# Minibinder designs against a SWIM-type domain-containing protein

Target sequence: MKLEEHKKKRYYKPKRGRKSPNRLTIWEQKFNKKLKRHHGTFAKKTFHRLMKKSSTLRSTLKRRSKEYEVEFNISLEEVRELLYRVYGKKCCYCDCKLLVSNMVCDHILPLSLGGNSTPDNLQMICGRCNTRKGPLTDRNFRKLLKWLDRQNGELRKYVLRKMSSRDF

Starting binder: MSEEIRRIIRLMSRRDARKLRELVGILEKNIRENPDDPPPPEMARVLIADWLSRNAPHLEEARRYIRRVLGQ

Here is the predicted structure of the unmutated complex.
Amino acid sequence: MKLEEHKKKRYYKPKRGRKSPNRLTIWEQKFNKKLKRHHGTFAKKTFHRLMKKSSTLRSTLKRRSKEYEVEFNISLEEVRELLYRVYGKKCCYCDCKLLVSNMVCDHILPLSLGGNSTPDNLQMICGRCNTRKGPLTDRNFRKLLKWLDRQNGELRKYVLRKMSSRDF
Amino acid sequence: MSEEIRRIIRLMSRRDARKLRELVGILEKNIRENPDDPPPPEMARVLIADWLSRNAPHLEEARRYIRRVLGQ
């Protein structure tokens, strides 16, 4: 009996029986341009991971916004646009290429300082920079990075390690 | 080291106070050893406020310092 193999239909869209593309198909077409045509199974898996990551991110943003008592106002389409815009590009704070495995969502004005979960206050950056930035504003983090670029390697390593950890 | 930071240190555990003094000491050493390229004073305050926000966020005096330096 094959009926139990259908119990996962809730996690993928049922066929609508139309030639008209649904929103997920439109996103697949957009991402195909970035993932190149010679990518087969890899591109399909990557697209799926990006769509799942978008949904999970929105759920996390909703939960954390409630916890911090800030506004939550971002649609799933807007989250997908955030990921699409930065995929394959460099993190805005470092030279790290942003991929599904390493990109995380950052509140430009941090949640701890009352930053809302809205498209104008959200950006995708690499996980390391997100940890290092912590509760710093974008402006203060950029000032810190410029100062660190002028320092010797030992001081820079020490400061970056301390900012990335609570084990001072 | 400013008097505000000294006051905050006195209100911390001995372990946390030692760690914050270590951070301040590293910054002060950098200034002494690099007189031609000292850190901007606001940068030292940002680093200290960031440390406080991660390690002593519940101490009211630290919260006031964090808001002044990082908030506005």

All structures and binding outcomes described here came from computational prediction, not from measurement.

## Design 1: R54Q

The binder's Arg54, in helix 3, hydrogen-bonded to the backbone of target Thr131, Arg132 and Met163, and through its own backbone to target Arg166. The replacement was predicted to bind more weakly than the starting design, and the complex could not be modelled reliably. Glutamine is shorter and uncharged, and probably could not bridge the same backbone groups.

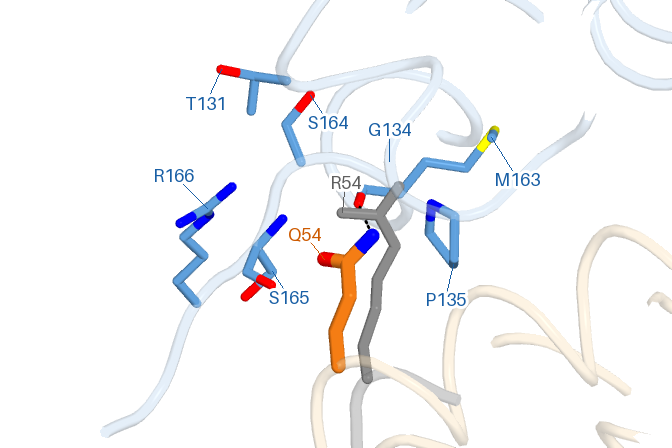
R54Q near target Thr131, Met163 and Arg166, with the old side chain gray, the new one orange and target residues blue. Throughout, dashed lines are the polar contacts of just the one model drawn; some don't hold up in repeat predictions, and the text doesn't count them.

## Design 2: L47F

Leu47, in binder helix 3, rested against target Leu144 and Met163. Phenylalanine was computed to be unfavorable, leaving the binder's placement uncertain. Although still hydrophobic, its rigid ring may have been too bulky for this spot.

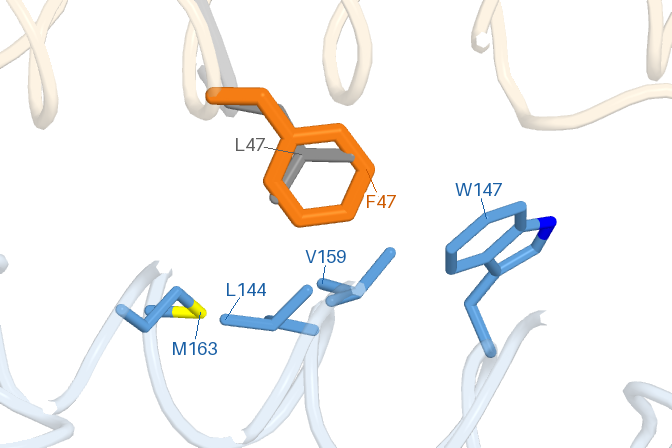
L47F among target Leu144, Trp147, Val159 and Met163.

## Design 3: K19M+I26W+N30Q+L70V

In binder helix 2, Lys19 touched target Phe168 and hydrogen-bonded to its backbone, Ile26 met target Tyr158, and Asn30 met target Leu155. Binder Leu70, in helix 4, contacted target Leu136. Predicted affinity was lower, with no dependable pose. Losing the lysine's hydrogen bond or crowding Tyr158 with tryptophan could have contributed, but neither was tested alone.

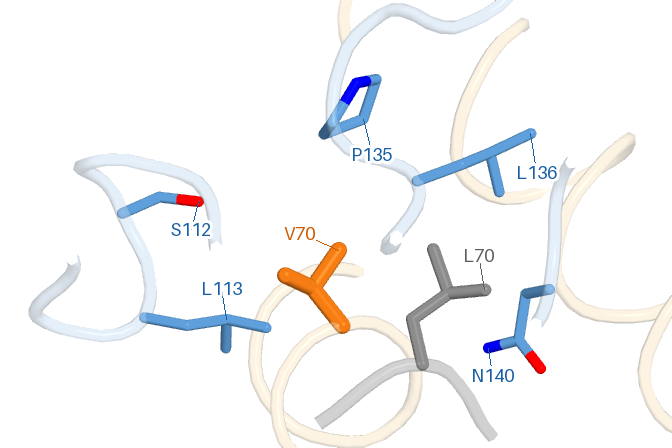
L70V near target Leu113, Pro135 and Leu136.

## Design 4: K19A+I26P+M43I+D50F

Besides Lys19 and Ile26, this design changed two residues in binder helix 3: Met43, which lay against target Lys143, Leu144 and Trp147, and Asp50, beside target Leu136. The set was predicted to be damaging and gave no trustworthy complex. Proline inside helix 2 was one plausible cause, since it interrupts helical hydrogen bonding.

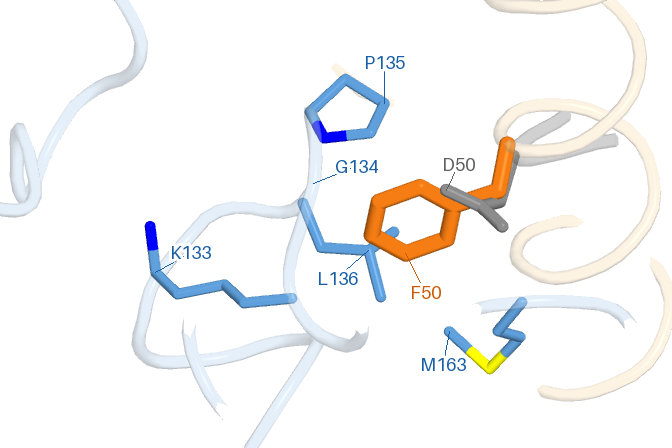
D50F overlaid on the earlier pose, near target Pro135, Leu136 and Met163.

## Design 5: L27A

Leu27, in binder helix 2, only grazed target Trp147. Alanine was predicted to be harmful, and the binding mode became uncertain. So faint a contact hardly explained the result; the leucine may have supported the binder's own fold.

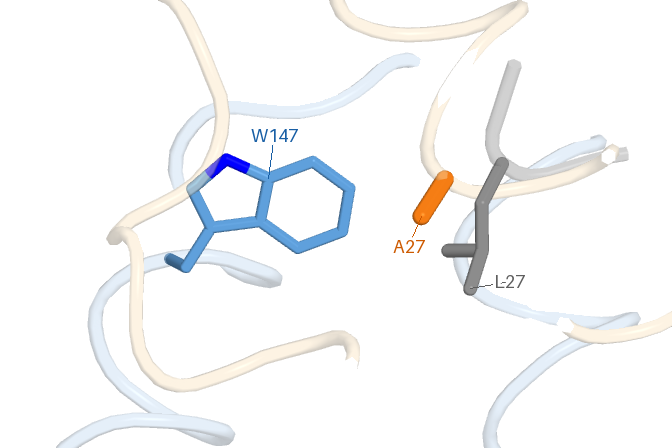
L27A beside target Trp147.

## Design 6: I26L+L27P+R54D+N55D

Binder Ile26 and Leu27 faced target Tyr158 and Trp147, Arg54 bonded to the target backbone, and Asn55 brushed target Arg166 and Phe168. This design was predicted to bind much more weakly and had no reliable pose. It put a proline into helix 2 and pointed a carboxylate toward backbone carbonyls, either of which could have been costly.

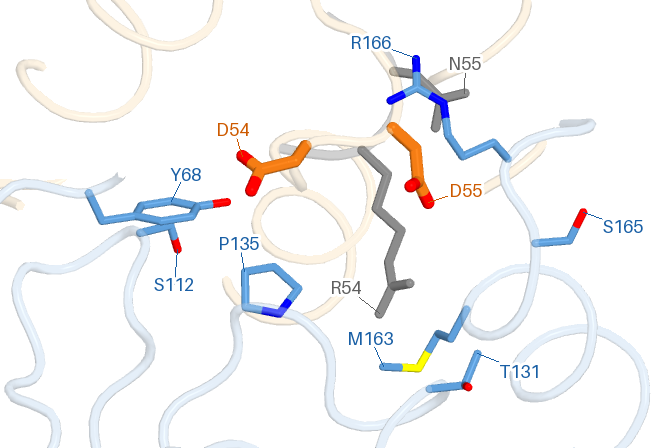
R54D+N55D overlaid on the earlier pose, near target Thr131, Met163 and Arg166.

## Design 7: E22R

Glu22, in binder helix 2, made marginal contact with target Tyr158. With arginine, predicted affinity was lower and the binder's position was unresolved. Adding positive charge near target Arg161 and Lys162 may have caused repulsion.

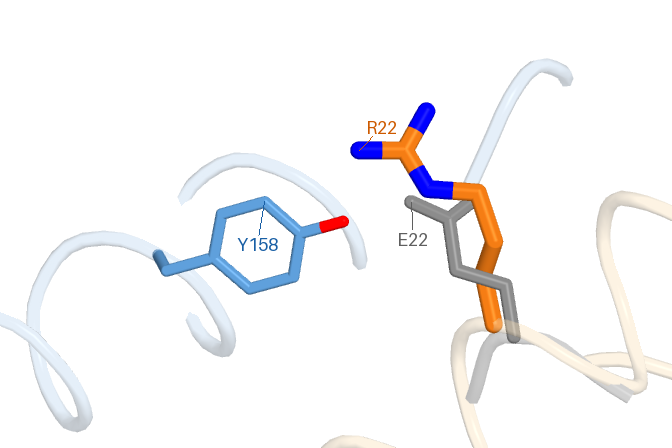
E22R beside target Tyr158.

## Design 8: L27E

Binder Leu27, at the edge of target Trp147, became glutamate. The replacement was computed to be unfavorable, again without a credible complex. Together with the alanine result, this suggested that the position needed a sizeable hydrophobic side chain.

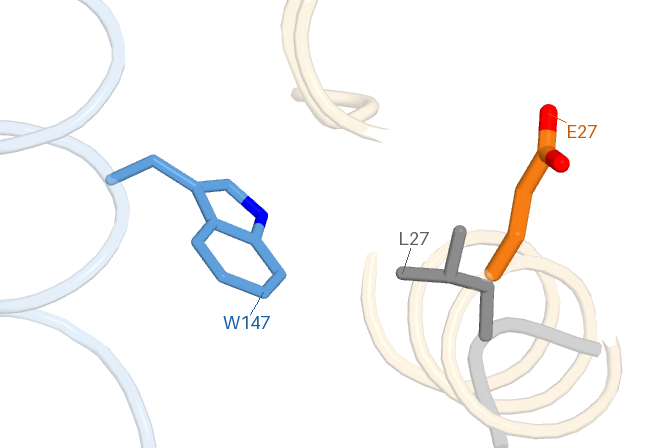
L27E beside target Trp147.

## Design 9: E22N+D50E+R54E+N55S

Binder Glu22 and Asn55 touched the target only lightly, Asp50 lay against target Leu136, and Arg54 made its backbone hydrogen bonds. The combination was predicted to bind more weakly, and no pose could be trusted. As with the other replacements of Arg54, losing those bonds was a likely contributor, though not isolated here.

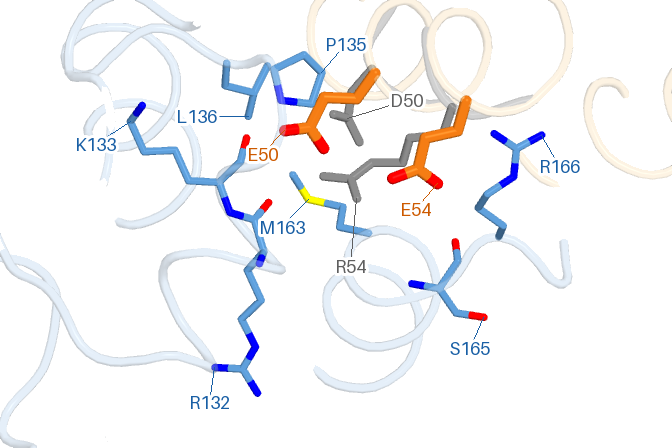
R54E+D50E overlaid on the earlier pose, near target Arg132, Leu136 and Met163.

## Design 10: I5V+I26V+D50S+W51F

Ile5, in binder helix 1, had no consistent target contact. Binder Ile26, Asp50 and Trp51 met target Tyr158, Leu136 and Phe168, respectively. The design was predicted to bind more tightly and became the current lead.

Binder Val26 and Phe51 kept their predecessors' partners, Val5 stayed off the interface, and Ser50 lightly touched target Pro135, Leu136, Met163 and Phe168. Binder Glu22 also settled against Tyr158, and Arg54 against Phe168. Smaller side chains and one less charge beside a nonpolar patch may have improved the fit, but no single replacement could be credited.

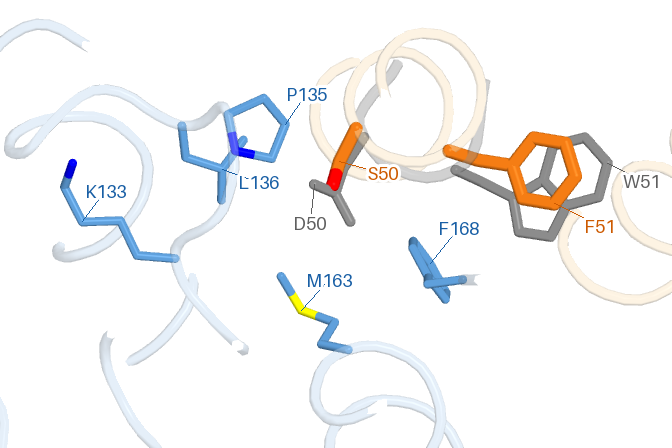
D50S+W51F near target Pro135, Leu136, Met163 and Phe168.

## Design 11: P40A

Pro40, near the start of binder helix 3, sat against target Trp147. Predicted affinity was much higher with alanine, and this design became the current lead.

Ala40 retained the Trp147 contact. Binder Asp37 gained a hydrogen bond to Trp147, Glu22 gained one to target Tyr158, and Leu47 reached target Val159. Contacts from binder Pro39, Val46 and Leu70 to target Trp147, Asn140 and Pro135, respectively, faded. Trading the proline ring for a methyl group probably let the helix settle more closely around the tryptophan.

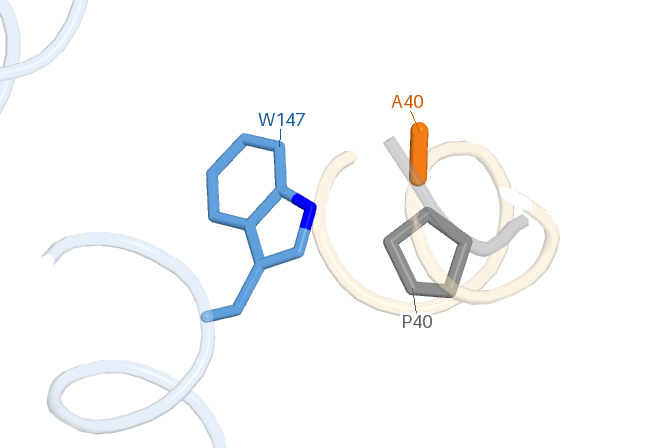
P40A beside target Trp147.

## Design 12: N30R+G71L

Binder Asn30 lay against target Leu155, while Gly71, near the end of helix 4, had no lasting contact. The pair was predicted to be advantageous and was carried forward as the current lead.

Binder Arg30 kept Leu155 and added a hydrogen bond to target Gln151, while Leu71 took over target Leu113 from binder Gln72. Binder Val46 regained target Asn140, and the backbone of Leu70 hydrogen-bonded to it. Longer polar reach and added hydrophobic contact could both have helped.

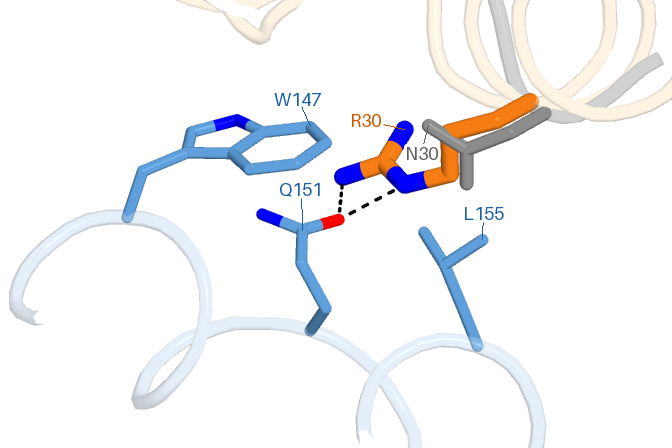
N30R near target Trp147, Gln151 and Leu155.

## Design 13: R67F

Arg67, in binder helix 4, skimmed target Leu113. Phenylalanine was predicted to be very damaging. The ring made no closer contact with Leu113, and binder Arg54 lost its contact with target Pro135. These small changes did not explain the size of the effect.

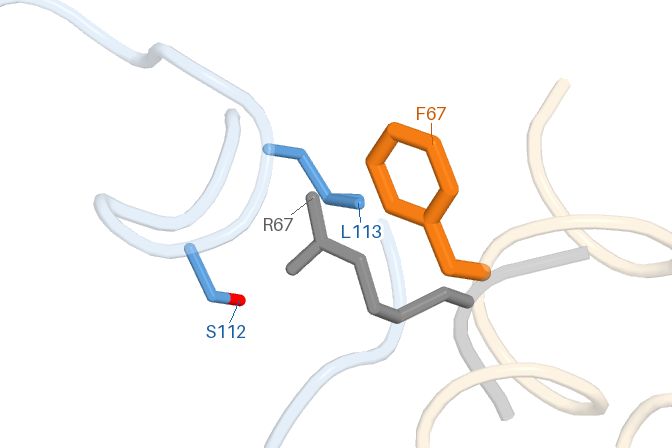
R67F near target Ser112 and Leu113, with the old binder superimposed on the new pose.

## Design 14: P39A+A40V

Binder Pro39 lightly touched target Trp147 and Arg150, and Ala40 sat on Trp147. The design was predicted to bind far more weakly than the current lead. The binder adopted a different pose, with Ala39 off the interface and Val40 against target Tyr158. Branched valine may not have fitted beside Trp147, although losing Pro39 could also have mattered.

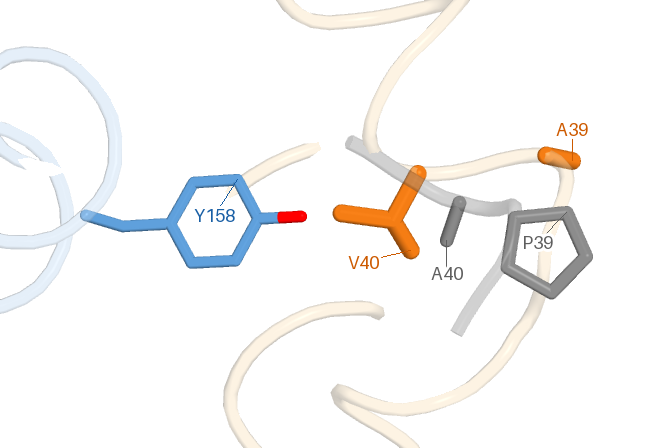
A40V+P39A with target Tyr158, the old binder superimposed on the new pose.

## Design 15: E22R+V26L+R30N+A40S

In the current lead, binder Glu22 grazed target Tyr158 and Lys162, Val26 met Tyr158, Arg30 engaged target Gln151 and Leu155, and Ala40 met target Trp147. The set was computed to be strongly unfavorable.

Binder Arg22 and Lys29 formed salt bridges with target Glu154, and Leu26 touched Glu154 and Tyr158, but Arg22 also approached the like-charged target Arg161. Binder Asn30 lacked the Gln151 bond, Ser40 left Trp147, and Asp37 lost its bond to that ring. Binder Val46 and Leu47 lost target Leu136 and Met163. The gains along helix 2 apparently could not offset a loosened helix 3.

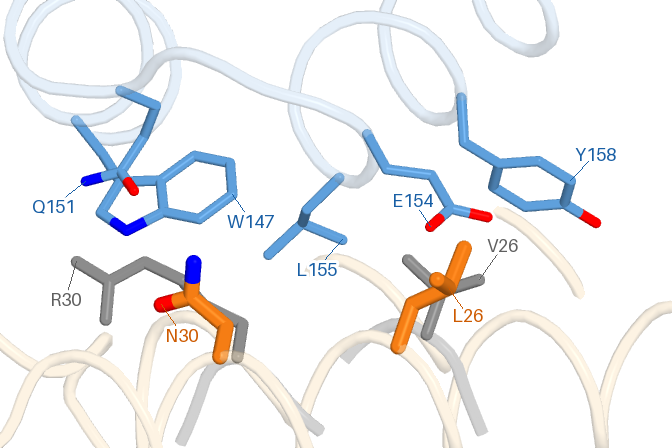
R30N+V26L near target Gln151, Glu154, Leu155 and Tyr158.

## Design 16: F51L

Phe51, in binder helix 3, rested on target Phe168. Leucine was predicted to be very harmful, and no convincing complex emerged. Both tryptophan and phenylalanine had made this contact, suggesting that it depended on a broad aromatic face.

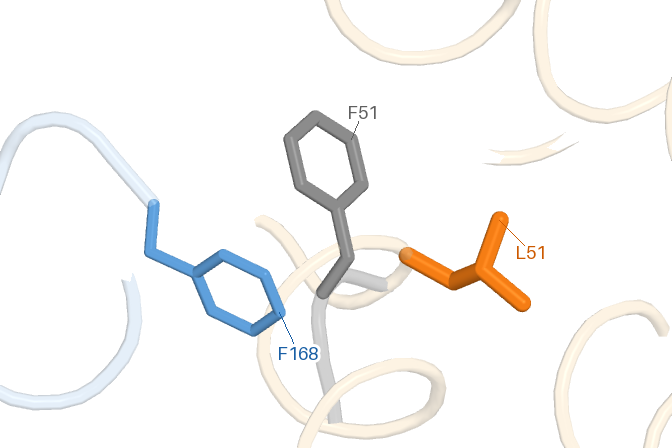
F51L overlaid on the earlier pose beside target Phe168.

## Design 17: E22Y+L47A+V69T+L70A

Binder Glu22 lay near target Tyr158, and Leu47 nestled among target Leu144, Val159 and Met163. Binder Val69 brushed target Asn140, while Leu70 bonded to it and covered target Leu113 and Leu136. Predicted affinity was far lower.

Binder Tyr22 met Tyr158, and the backbone of Thr69 bonded to Asn140. However, Ala47 only just reached Val159, Ala70 kept only Leu113, and binder Leu71 lost Leu113. Shortening two leucines probably left the hydrophobic interface underfilled.

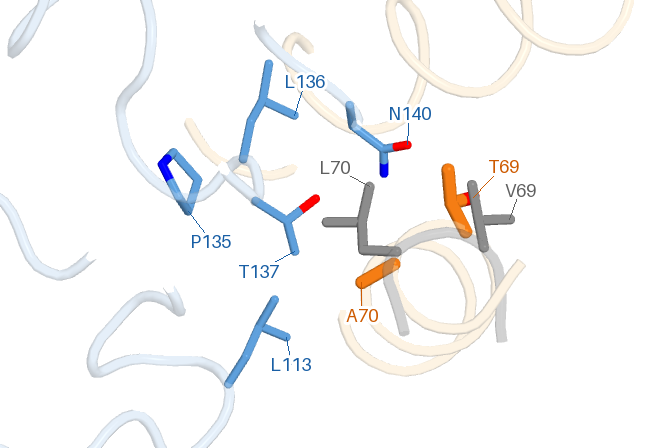
L70A+V69T near target Leu113, Leu136 and Asn140.

## The final design and what the target wants

Design 12 was the best overall, carrying I5V+I26V+N30R+P40A+D50S+W51F+G71L. It was predicted to bind much more tightly than the starting design, with a confidently modelled interface.

Final binder: MSEEVRRIIRLMSRRDARKLRELVGVLEKRIRENPDDPPAPEMARVLIASFLSRNAPHLEEARRYIRRVLLQ

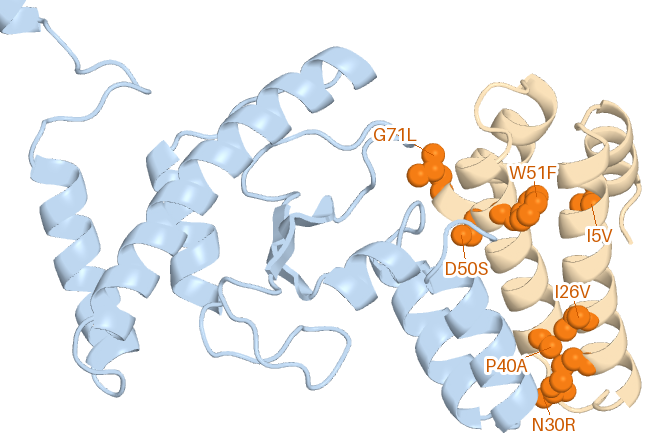
The final complex, with the target pale blue, the binder pale orange and side chains that differ from the start as orange spheres.

The predictions favored an interface carried by binder helix 3. It placed small Ala40 on target Trp147, Met43 and Leu47 over target Leu144, aromatic Phe51 on target Phe168, and Arg54 against the backbone of target Thr131, Arg132 and Met163. Single replacements supported the choices at binder positions 40, 47, 51 and 54, along with keeping Leu27 and Arg67.

Other preferences rested on combined replacements: binder Val26 at target Tyr158, Arg30 at target Gln151, Ser50 at target Leu136, and leucines 70 and 71 at target Leu113. Acidic binder Asp37 and Glu42, never varied, paired with target Arg150 and Lys143.

The predictions argued against arginine at binder position 22, a small or acidic residue at 27, phenylalanine at 47 or 67, leucine at 51, and giving up Arg54. Less certainly, they also disfavored prolines within helix 2, valine or serine at 40, and trimming the leucines that filled the target's hydrophobic surface.